The starting design is an antibody Fv that sits across strands and loops of an N-acetyltransferase from Rathayibacter rathayi, presenting many basic side chains to a largely acidic surface. All structures and outcomes here are computed, not measured.

Target: MWVLADASHEEALNHFVCADPPKWLWDKHRGRHHPSKWELETQSAIRGLRLPVPEDEGVILAMFGSEIAGVIWLSFDVDETQLLVRAIATHIDYRGTGLGGRLLDEGLRLLEANRLYHQLDCAFWANIHSSNDASKHLFASRGFVDIDESPVGTSPAGLHTWAKAPGLV

Starting design: VH: QVQLVQSGAEVKKPGASVKVSCKASGYKIIFHPLHWVRQAPGQRPEWMGWINPATGKSKYSQKFQDRVNLTRDTSASTVFMELINLRFEDTAIYYCIRRDRRGPWGQGTLVTVSS VL: EIVLTQSPLSLPVTLGQPASISCRSSQDLRRRNGYSSLNWFQQRPGQSPRRLIYKASNRDSGVPDRFSGSGSGTDFTLRISRVEAEDIGVYYCMQTFQKPRTFGQGTRLEIK

Predicted starting complex, target first:
Amino acid sequence: MWVLADASHEEALNHFVCADPPKWLWDKHRGRHHPSKWELETQSAIRGLRLPVPEDEGVILAMFGSEIAGVIWLSFDVDETQLLVRAIATHIDYRGTGLGGRLLDEGLRLLEANRLYHQLDCAFWANIHSSNDASKHLFASRGFVDIDESPVGTSPAGLHTWAKAPGLV
Amino acid sequence: QVQLVQSGAEVKKPGASVKVSCKASGYKIIFHPLHWVRQAPGQRPEWMGWINPATGKSKYSQKFQDRVNLTRDTSASTVFMELINLRFEDTAIYYCIRRDRRGPWGQGTLVTVSS
Amino acid sequence: EIVLTQSPLSLPVTLGQPASISCRSSQDLRRRNGYSSLNWFQQRPGQSPRRLIYKASNRDSGVPDRFSGSGSGTDFTLRISRVEAEDIGVYYCMQTFQKPRTFGQGTRLEIK
Repeated sequence: MWVLADASHEEALNHFVCADPPKWLWDKHRGRHHPSKWELETQSAIRGLRLPVPEDEGVILAMFGSEIAGVIWLSFDVDETQLLVRAIATHIDYRGTGLGGRLLDEGLRLLEANRLYHQLDCAFWANIHSSNDASKHLFASRGFVDIDESPVGTSPAGLHTWAKAPGLV
Repeated sequence: QVQLVQSGAEVKKPGASVKVSCKASGYKIIFHPLHWVRQAPGQRPEWMGWINPATGKSKYSQKFQDRVNLTRDTSASTVFMELINLRFEDTAIYYCIRRDRRGPWGQGTLVTVSS
Repeated sequence: EIVLTQSPLSLPVTLGQPASISCRSSQDLRRRNGYSSLNWFQQRPGQSPRRLIYKASNRDSGVPDRFSGSGSGTDFTLRISRVEAEDIGVYYCMQTFQKPRTFGQGTRLEIK
């Protein structure tokens, strides 16, 4: 069931788990490390959500009973002509179920509705870590292409901007 | 690096037409709408229109819609602005702009309409 | 269409001194989430305009911190804390609240 997140979901999101393992690892030679640090970064961003989000953002939840099975966080920057998938995550217990694809489809539906409403002339965007093969395949399957540019502004090494072609306004 | 390089300056008579090219490099143009803006000497910039290079569809300001035509050649990574039935007040610098990534303005093309 | 009125239209300054440019909008530029759809551009002699400020107060990437924007709704200010020689040019405000997007008349910044 698709739900727009509101204040009642904040506590559950503060405990959301999408990284495997769900915590930073440590050993005395490397110190703090993780095999998929982008998962932890996404998990941290979702856990840090304050709800309701600003009116130029939206968070869609995939609910299974009372559980949050998935999260997609969107922004609709009319002035900067940016329609962005800020984060997408499947709860660790719901991996491999096709939920990521359905989340992205719902997110794109909301982005397109906003693009048409505001008569925008912009692409849909996402920033994907170059090592995140799962997200690369998922976004490519929905018509996104790596545009071989870093995100706008200061960004960590390894992030690439992906774009899905703009509609006419 | 992302660049927009425009064709050179033009001198035209009233009633003629002009076609300014804008060649993009460092990115794929089909993902980024291009806007056209002009600036007469000592005046504020004025928006003319934009084109979606993926589809070739355009939108124009009401002021220019009967005289401007935007086209593209995606294989050459180039967008064209044609302005017909030139008047003296069309004397301006014409810029192409990639706006959606805070991206560059072209260097500008001076079009002078003189009898 | 939205009219932007800048003041002053000409601003002579001494190097190292502050400068302040005002922009007034004929309509409220606030979006629902509270930010104002007002931008500031710099145009150096012989160059295309460059954006300095967006959403009234945010500096664009690579813009020195001596530039700051303030204001909300209908009244906006661009401030340069210490004018440098490279700051000579014309400054425009520009609104992105509604189409057509429009510019102010410009303010020419000159060294005395």

Numbering is sequential along each chain. Antibody residues are labelled heavy or light, and unlabelled residues are the target's.

The light chain surrounds Asp79 with polar groups and forms salt bridges to Asp77, Asp79 and Glu80. Heavy CDR-H3 reaches Glu149 with two arginines, while heavy Phe31 lies on a hydrophobic patch and heavy Pro33, His35 and Trp50 gather around Asp121. This is the initial working design.

The first trial combines heavy S58N, heavy R98K and light Y54E. Heavy Ser58 has no stable contact, heavy Arg98 pairs with Glu149, and light Tyr54, in the framework, rests against Glu80. The result is a large predicted loss, with no reliable pose. Lysine may not reproduce arginine's geometry, and a glutamate beside Glu80 could be repelled.

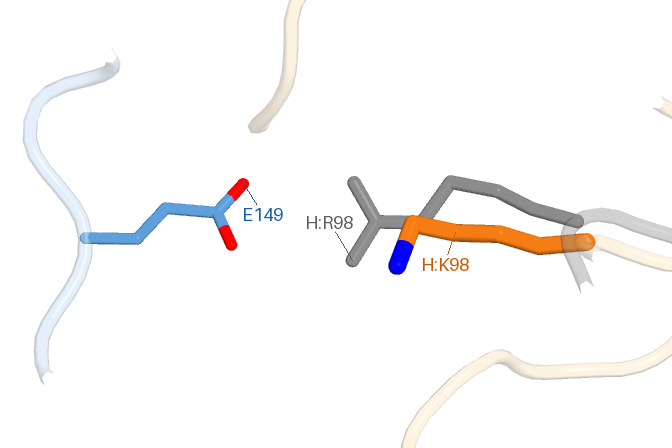
Heavy R98K near Glu149, overlaid on the earlier pose, with the old side chain gray, the new one orange and target residues blue. Dashes in these pictures mark polar contacts in a single prediction; only those that persist from model to model count as bonds in the text.

Trial 2 makes heavy H32F, where the CDR-H1 histidine touches Trp125, and heavy K57L, at a CDR-H2 position with no lasting contact. It scores below the working design. Heavy Phe32 reaches Trp125, Ile147 and Glu149, and heavy Leu57 stays unengaged, but heavy Arg101 loses its hydrogen bond to the Ser150 backbone and heavy Arg102 leaves Val152. A nonpolar ring may be a poor neighbour for Glu149.

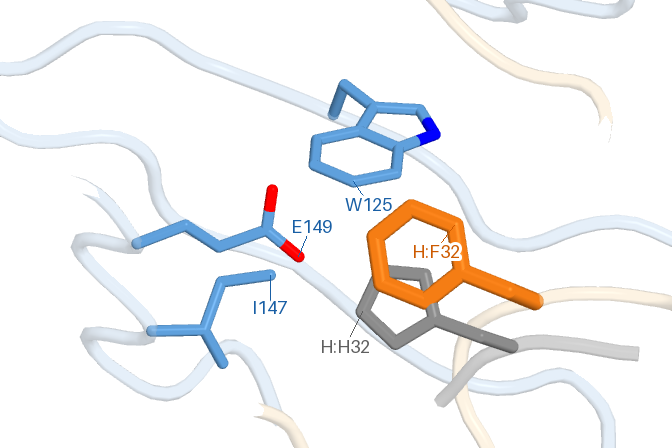
Heavy H32F with Trp125, Ile147 and Glu149.

Trial 3 pairs heavy F31L with light K55F. Heavy Phe31 covers Val145, Ile147, Ala163 and Ala165, and light Lys55 in CDR-L2 bridges to Asp77. The variant is predicted to bind far worse and cannot be placed confidently. Leucine probably covers less of the patch, and phenylalanine cannot form the salt bridge.

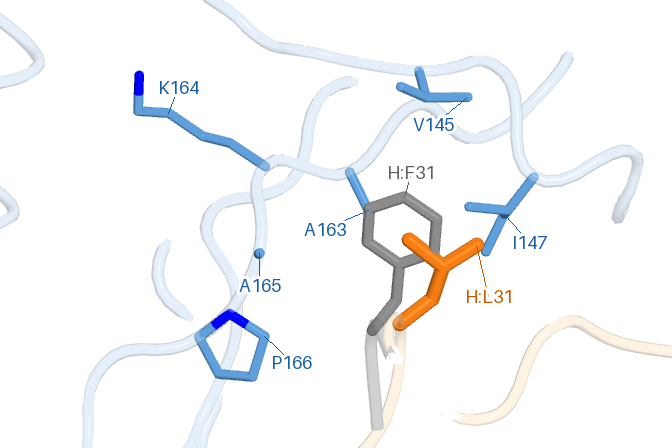
Heavy F31L overlaid on the earlier pose, near Val145, Ile147, Ala163 and Ala165.

Trial 4 brings heavy W50L, light T96N and light K99Y. Heavy Trp50 leans on Asp121, while in CDR-L3 light Thr96 hydrogen-bonds to Asp79 and light Lys99 to the Gln119 backbone. The combination comes out far behind in the prediction, without a dependable pose. Removing the broad indole or disturbing the bond to Asp79 could be responsible.

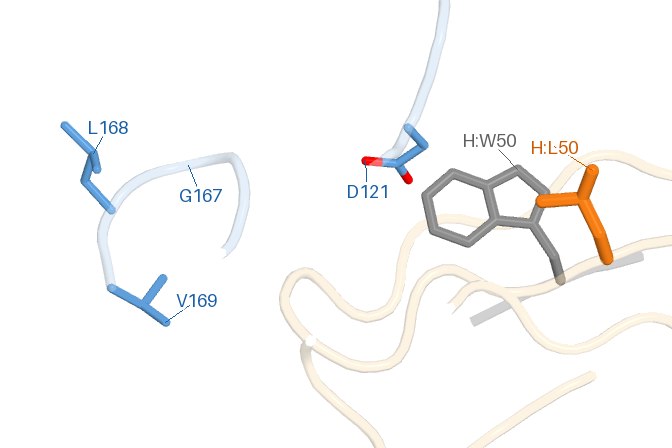
Heavy W50L with Asp121, Gly167, Leu168 and Val169.

In trial 5 the mutations are heavy R101L, heavy R102N and light R32K. Heavy Arg101 bridges to Glu149, hydrogen-bonds to Thr161 and the Ser150 backbone, and lies against Trp125 and Val152. Heavy Arg102 pairs with Glu80 and touches Val152, and light Arg32 contacts Glu55. The set is predicted to be strongly deleterious, and the pose becomes uncertain. Losing two positive charges that face acids is a plausible cause.

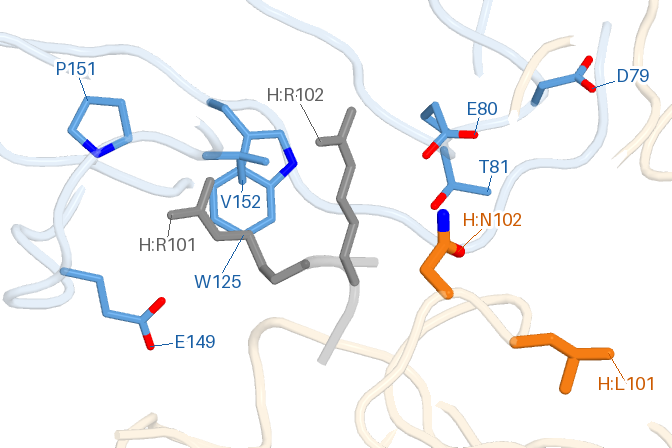
Heavy R101L and R102N overlaid on the earlier pose, near Glu80, Trp125, Glu149 and Val152.

Trial 6 tests heavy Y27N, where the tyrosine only grazes Glu149, and light S37H, where the CDR-L1 serine hydrogen-bonds to Asp79. It scores far below the working design and yields no trustworthy pose. Histidine may crowd Asp79, though the tyrosine could also be supporting CDR-H1.

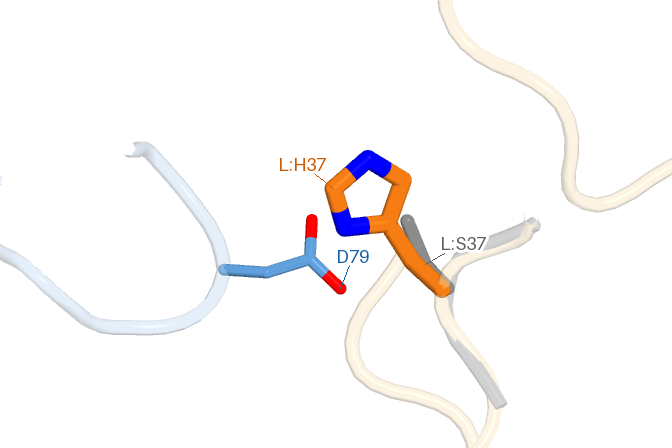
Light S37H overlaid on the earlier pose beside Asp79.

Trial 7 joins heavy N52E to heavy R101S and R102A. Heavy Asn52 in CDR-H2 rests on Pro166 and hydrogen-bonds to its backbone, and the arginines bridge to Glu149 and Glu80. A large predicted loss follows, with no convincing placement. Two positive charges go and a negative one arrives, which probably suits this acidic surface poorly.

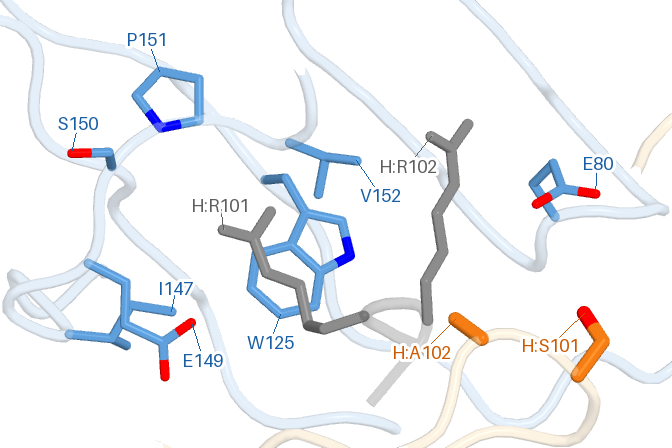
Heavy R101S and R102A overlaid on the earlier pose, near Glu80, Trp125, Glu149 and Val152.

Trial 8 makes heavy P33Q, where the proline touches Asp121 and Pro166, and heavy R101K, at the arginine spanning Trp125, Glu149 and Thr161. The pair is predicted to bind worse. Heavy Gln33 bonds to the Asp121 backbone, but heavy Lys101 holds no lasting contact and heavy Arg102 leaves Val152. Charge alone seems not to replace the flat guanidinium and its several hydrogen-bond donors.

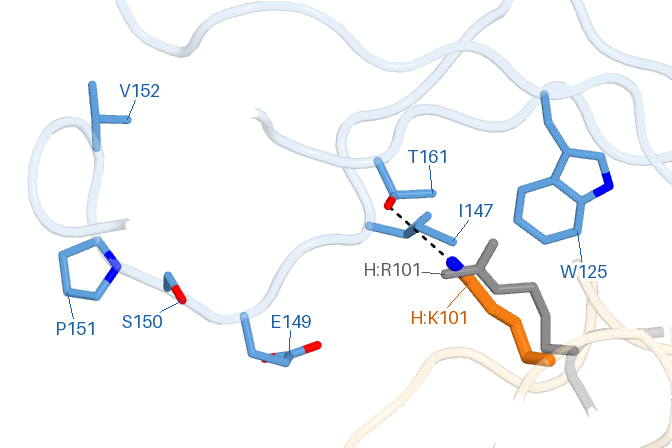
Heavy R101K with Trp125, Glu149, Ser150, Val152 and Thr161.

Trial 9 combines heavy N52S and light K99Y, replacing residues that bond to the backbones of Pro166 and Gln119, respectively. This is a predicted gain, and it becomes the working design. Both new side chains merely brush those partners, and heavy Arg102 loses its Val152 contact, so the contacts do not explain the result. Light K99Y is tolerated here, which points toward the other mutations in trial 4.

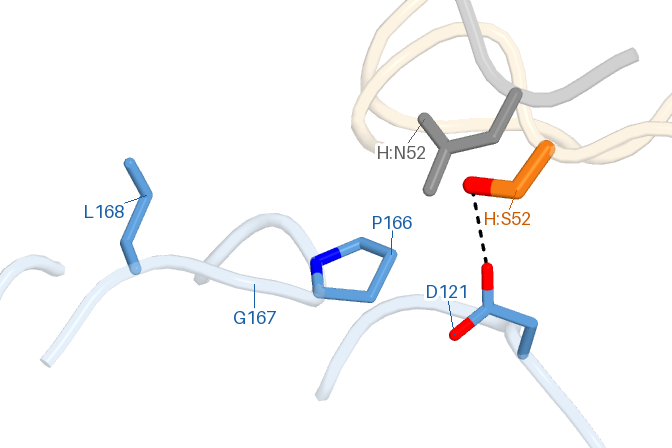
Heavy N52S with Asp121, Pro166, Gly167 and Leu168.

Trial 10 introduces heavy I30F, heavy D100N and light R32S. Heavy Ile30 skims Ala165 and Pro166, heavy Asp100 skims Thr81, and light Arg32 now forms a salt bridge with Glu55. The variant comes out behind in the prediction. Heavy Phe30 settles on Ala165, heavy Asn100 makes only glancing contacts, light Ser32 hydrogen-bonds to Glu55, and light Asn33 gains packing on Asp56. These may not make up for the lost positive charge near Glu55.

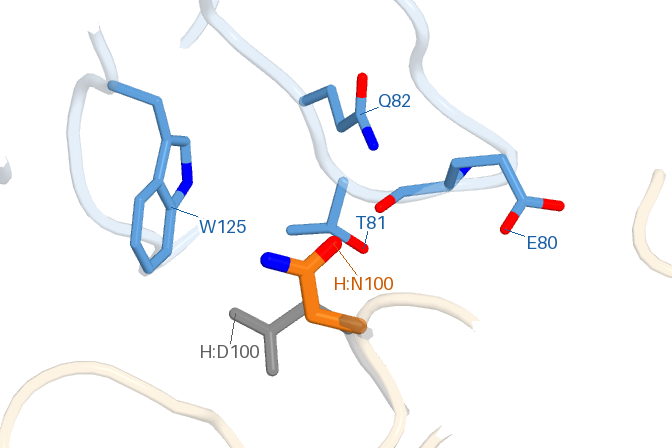
Heavy D100N with Glu80, Thr81, Gln82 and Trp125.

Trial 11 tries heavy T55H, where the CDR-H2 threonine sits on Pro166, and light Y54H, where the tyrosine sits on Glu80. Together they are predicted to bind much worse. Both histidines keep those contacts, heavy His55 adds Gly167, and light Arg31 comes off Val78. So small a change in contacts hardly accounts for the size of the loss.

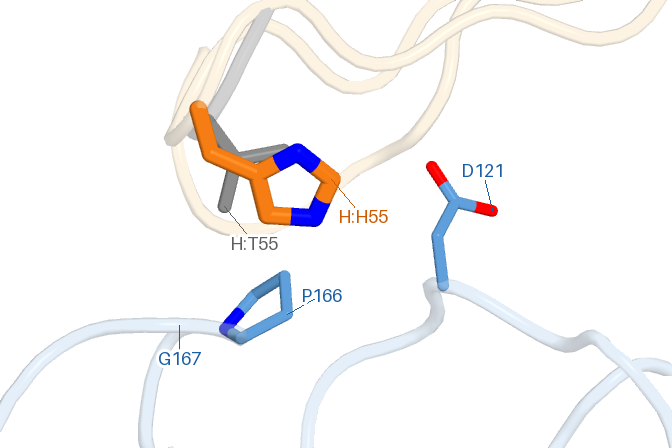
Heavy T55H with Asp121, Pro166 and Gly167.

Trial 12 makes heavy K57R, heavy D100T and light S37Q. Heavy Lys57 is unengaged, heavy Asp100 brushes Thr81, and light Ser37 bonds to Asp79. The variant scores well below the working design, a large predicted loss. Heavy Arg57 gains a salt bridge to Asp121, which heavy Thr55 also reaches, and heavy Thr100 has no stable contact. Light Gln37 touches Asp79 without the hydrogen bond, light Tyr35 loses its packing there, light Thr96 loses its bond, and light Arg31 leaves Val78. As with histidine, a larger residue at light position 37 may disrupt the Asp79 site.

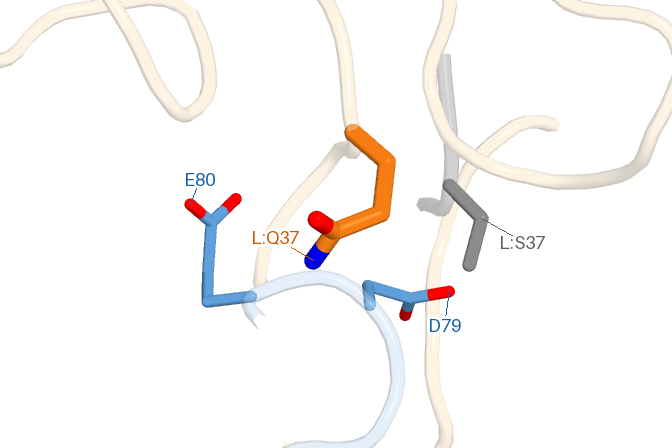
Light S37Q with Asp79 and Glu80.

Trial 13 combines heavy P33L, light R32T and light G34R. Heavy Pro33 now touches Asp121 and Cys122, light Arg32 pairs with Glu55, and light Gly34 has no lasting contact. The set is predicted to be beneficial and is carried forward. Heavy Leu33 packs against Thr81 and Cys122, and heavy Ser52, Thr55 and Lys57 close in on Asp121. Light Thr32 touches Glu55 and Asp56, while light Arg34 lies on Pro54 and bridges to Asp56 and Glu57, although light Asn33 loses its bond to Asp56. Unlike in trial 10, CDR-L1 keeps its charge, probably better placed, and the leucine may help too.

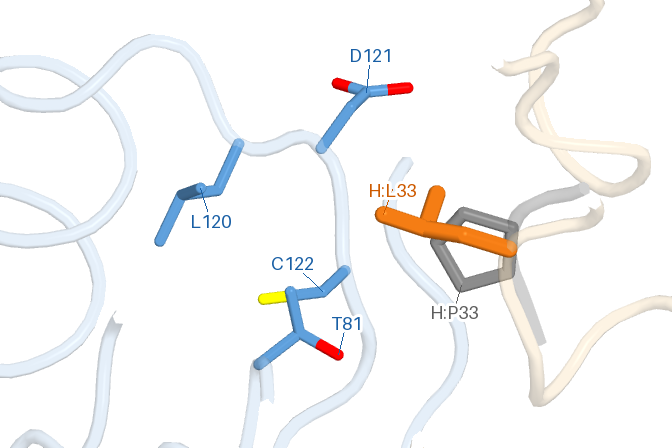
Heavy P33L with Thr81, Leu120, Asp121 and Cys122.

Trial 14 makes heavy H32Y, heavy K57I and light N33K. Heavy His32 contacts Trp125, heavy Lys57 contacts Asp121, and light Asn33 grazes Glu55. The variant is predicted to bind better and becomes the working design. Heavy Tyr32 packs on Trp125 and Ile147 and hydrogen-bonds to Glu149, while the other two keep their predecessors' contacts. Heavy Arg101 leaves Trp125, and heavy Asp100 loses a backbone bond to Gln82. The hydroxyl may give Glu149 the partner that phenylalanine could not, though the background differs and the mutation is not tested alone.

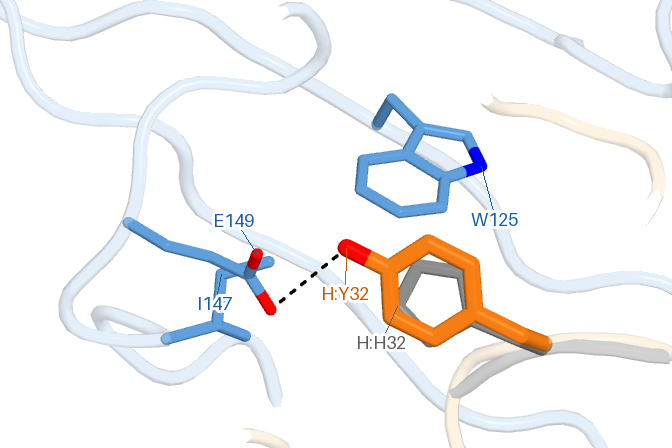
Heavy H32Y with Trp125, Ile147 and Glu149.

This design is the best of the run, scoring far above the start with a confidently predicted interface. It carries heavy H32Y, P33L, N52S and K57I, and light R32T, N33K, G34R and K99Y.

Final design: VH: QVQLVQSGAEVKKPGASVKVSCKASGYKIIFYLLHWVRQAPGQRPEWMGWISPATGISKYSQKFQDRVNLTRDTSASTVFMELINLRFEDTAIYYCIRRDRRGPWGQGTLVTVSS VL: EIVLTQSPLSLPVTLGQPASISCRSSQDLRRTKRYSSLNWFQQRPGQSPRRLIYKASNRDSGVPDRFSGSGSGTDFTLRISRVEAEDIGVYYCMQTFQYPRTFGQGTRLEIK

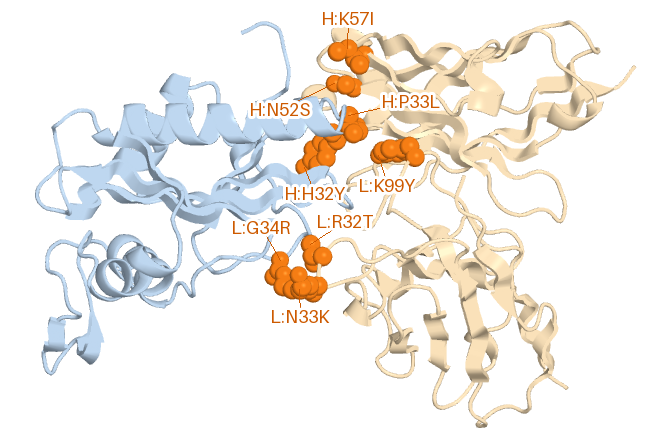
The final complex, with the target pale blue, the binder pale orange and side chains that differ from the start as orange spheres.

Since every trial changes several residues, the preferences at single positions are inferences. The predictions favor positive charge facing the target's acids: light Arg34 at Asp56 and Glu57, light Lys55 at Asp77, light Arg31 at Asp79, light Arg51 at Glu80 and heavy Arg98 at Glu149. They favor small hydroxyl side chains at light 37 and 96 for Asp79, and at heavy 52 and 55 for Asp121, beside heavy Trp50. The nonpolar surfaces suit heavy Phe31 on the Val145 and Ile147 patch, heavy Leu33 against Cys122, and heavy Tyr32, which combines packing on Trp125 with a bond to Glu149.

The predictions argue against crowding Asp79, shrinking heavy Phe31 or Trp50, adding acids, and replacing light Tyr54 or the CDR-H3 arginines, even with lysine. That includes heavy Arg101, although it has no firm contact in the final model. A new contact, even a salt bridge, appears to be worth little if it comes at the expense of the network around Asp79.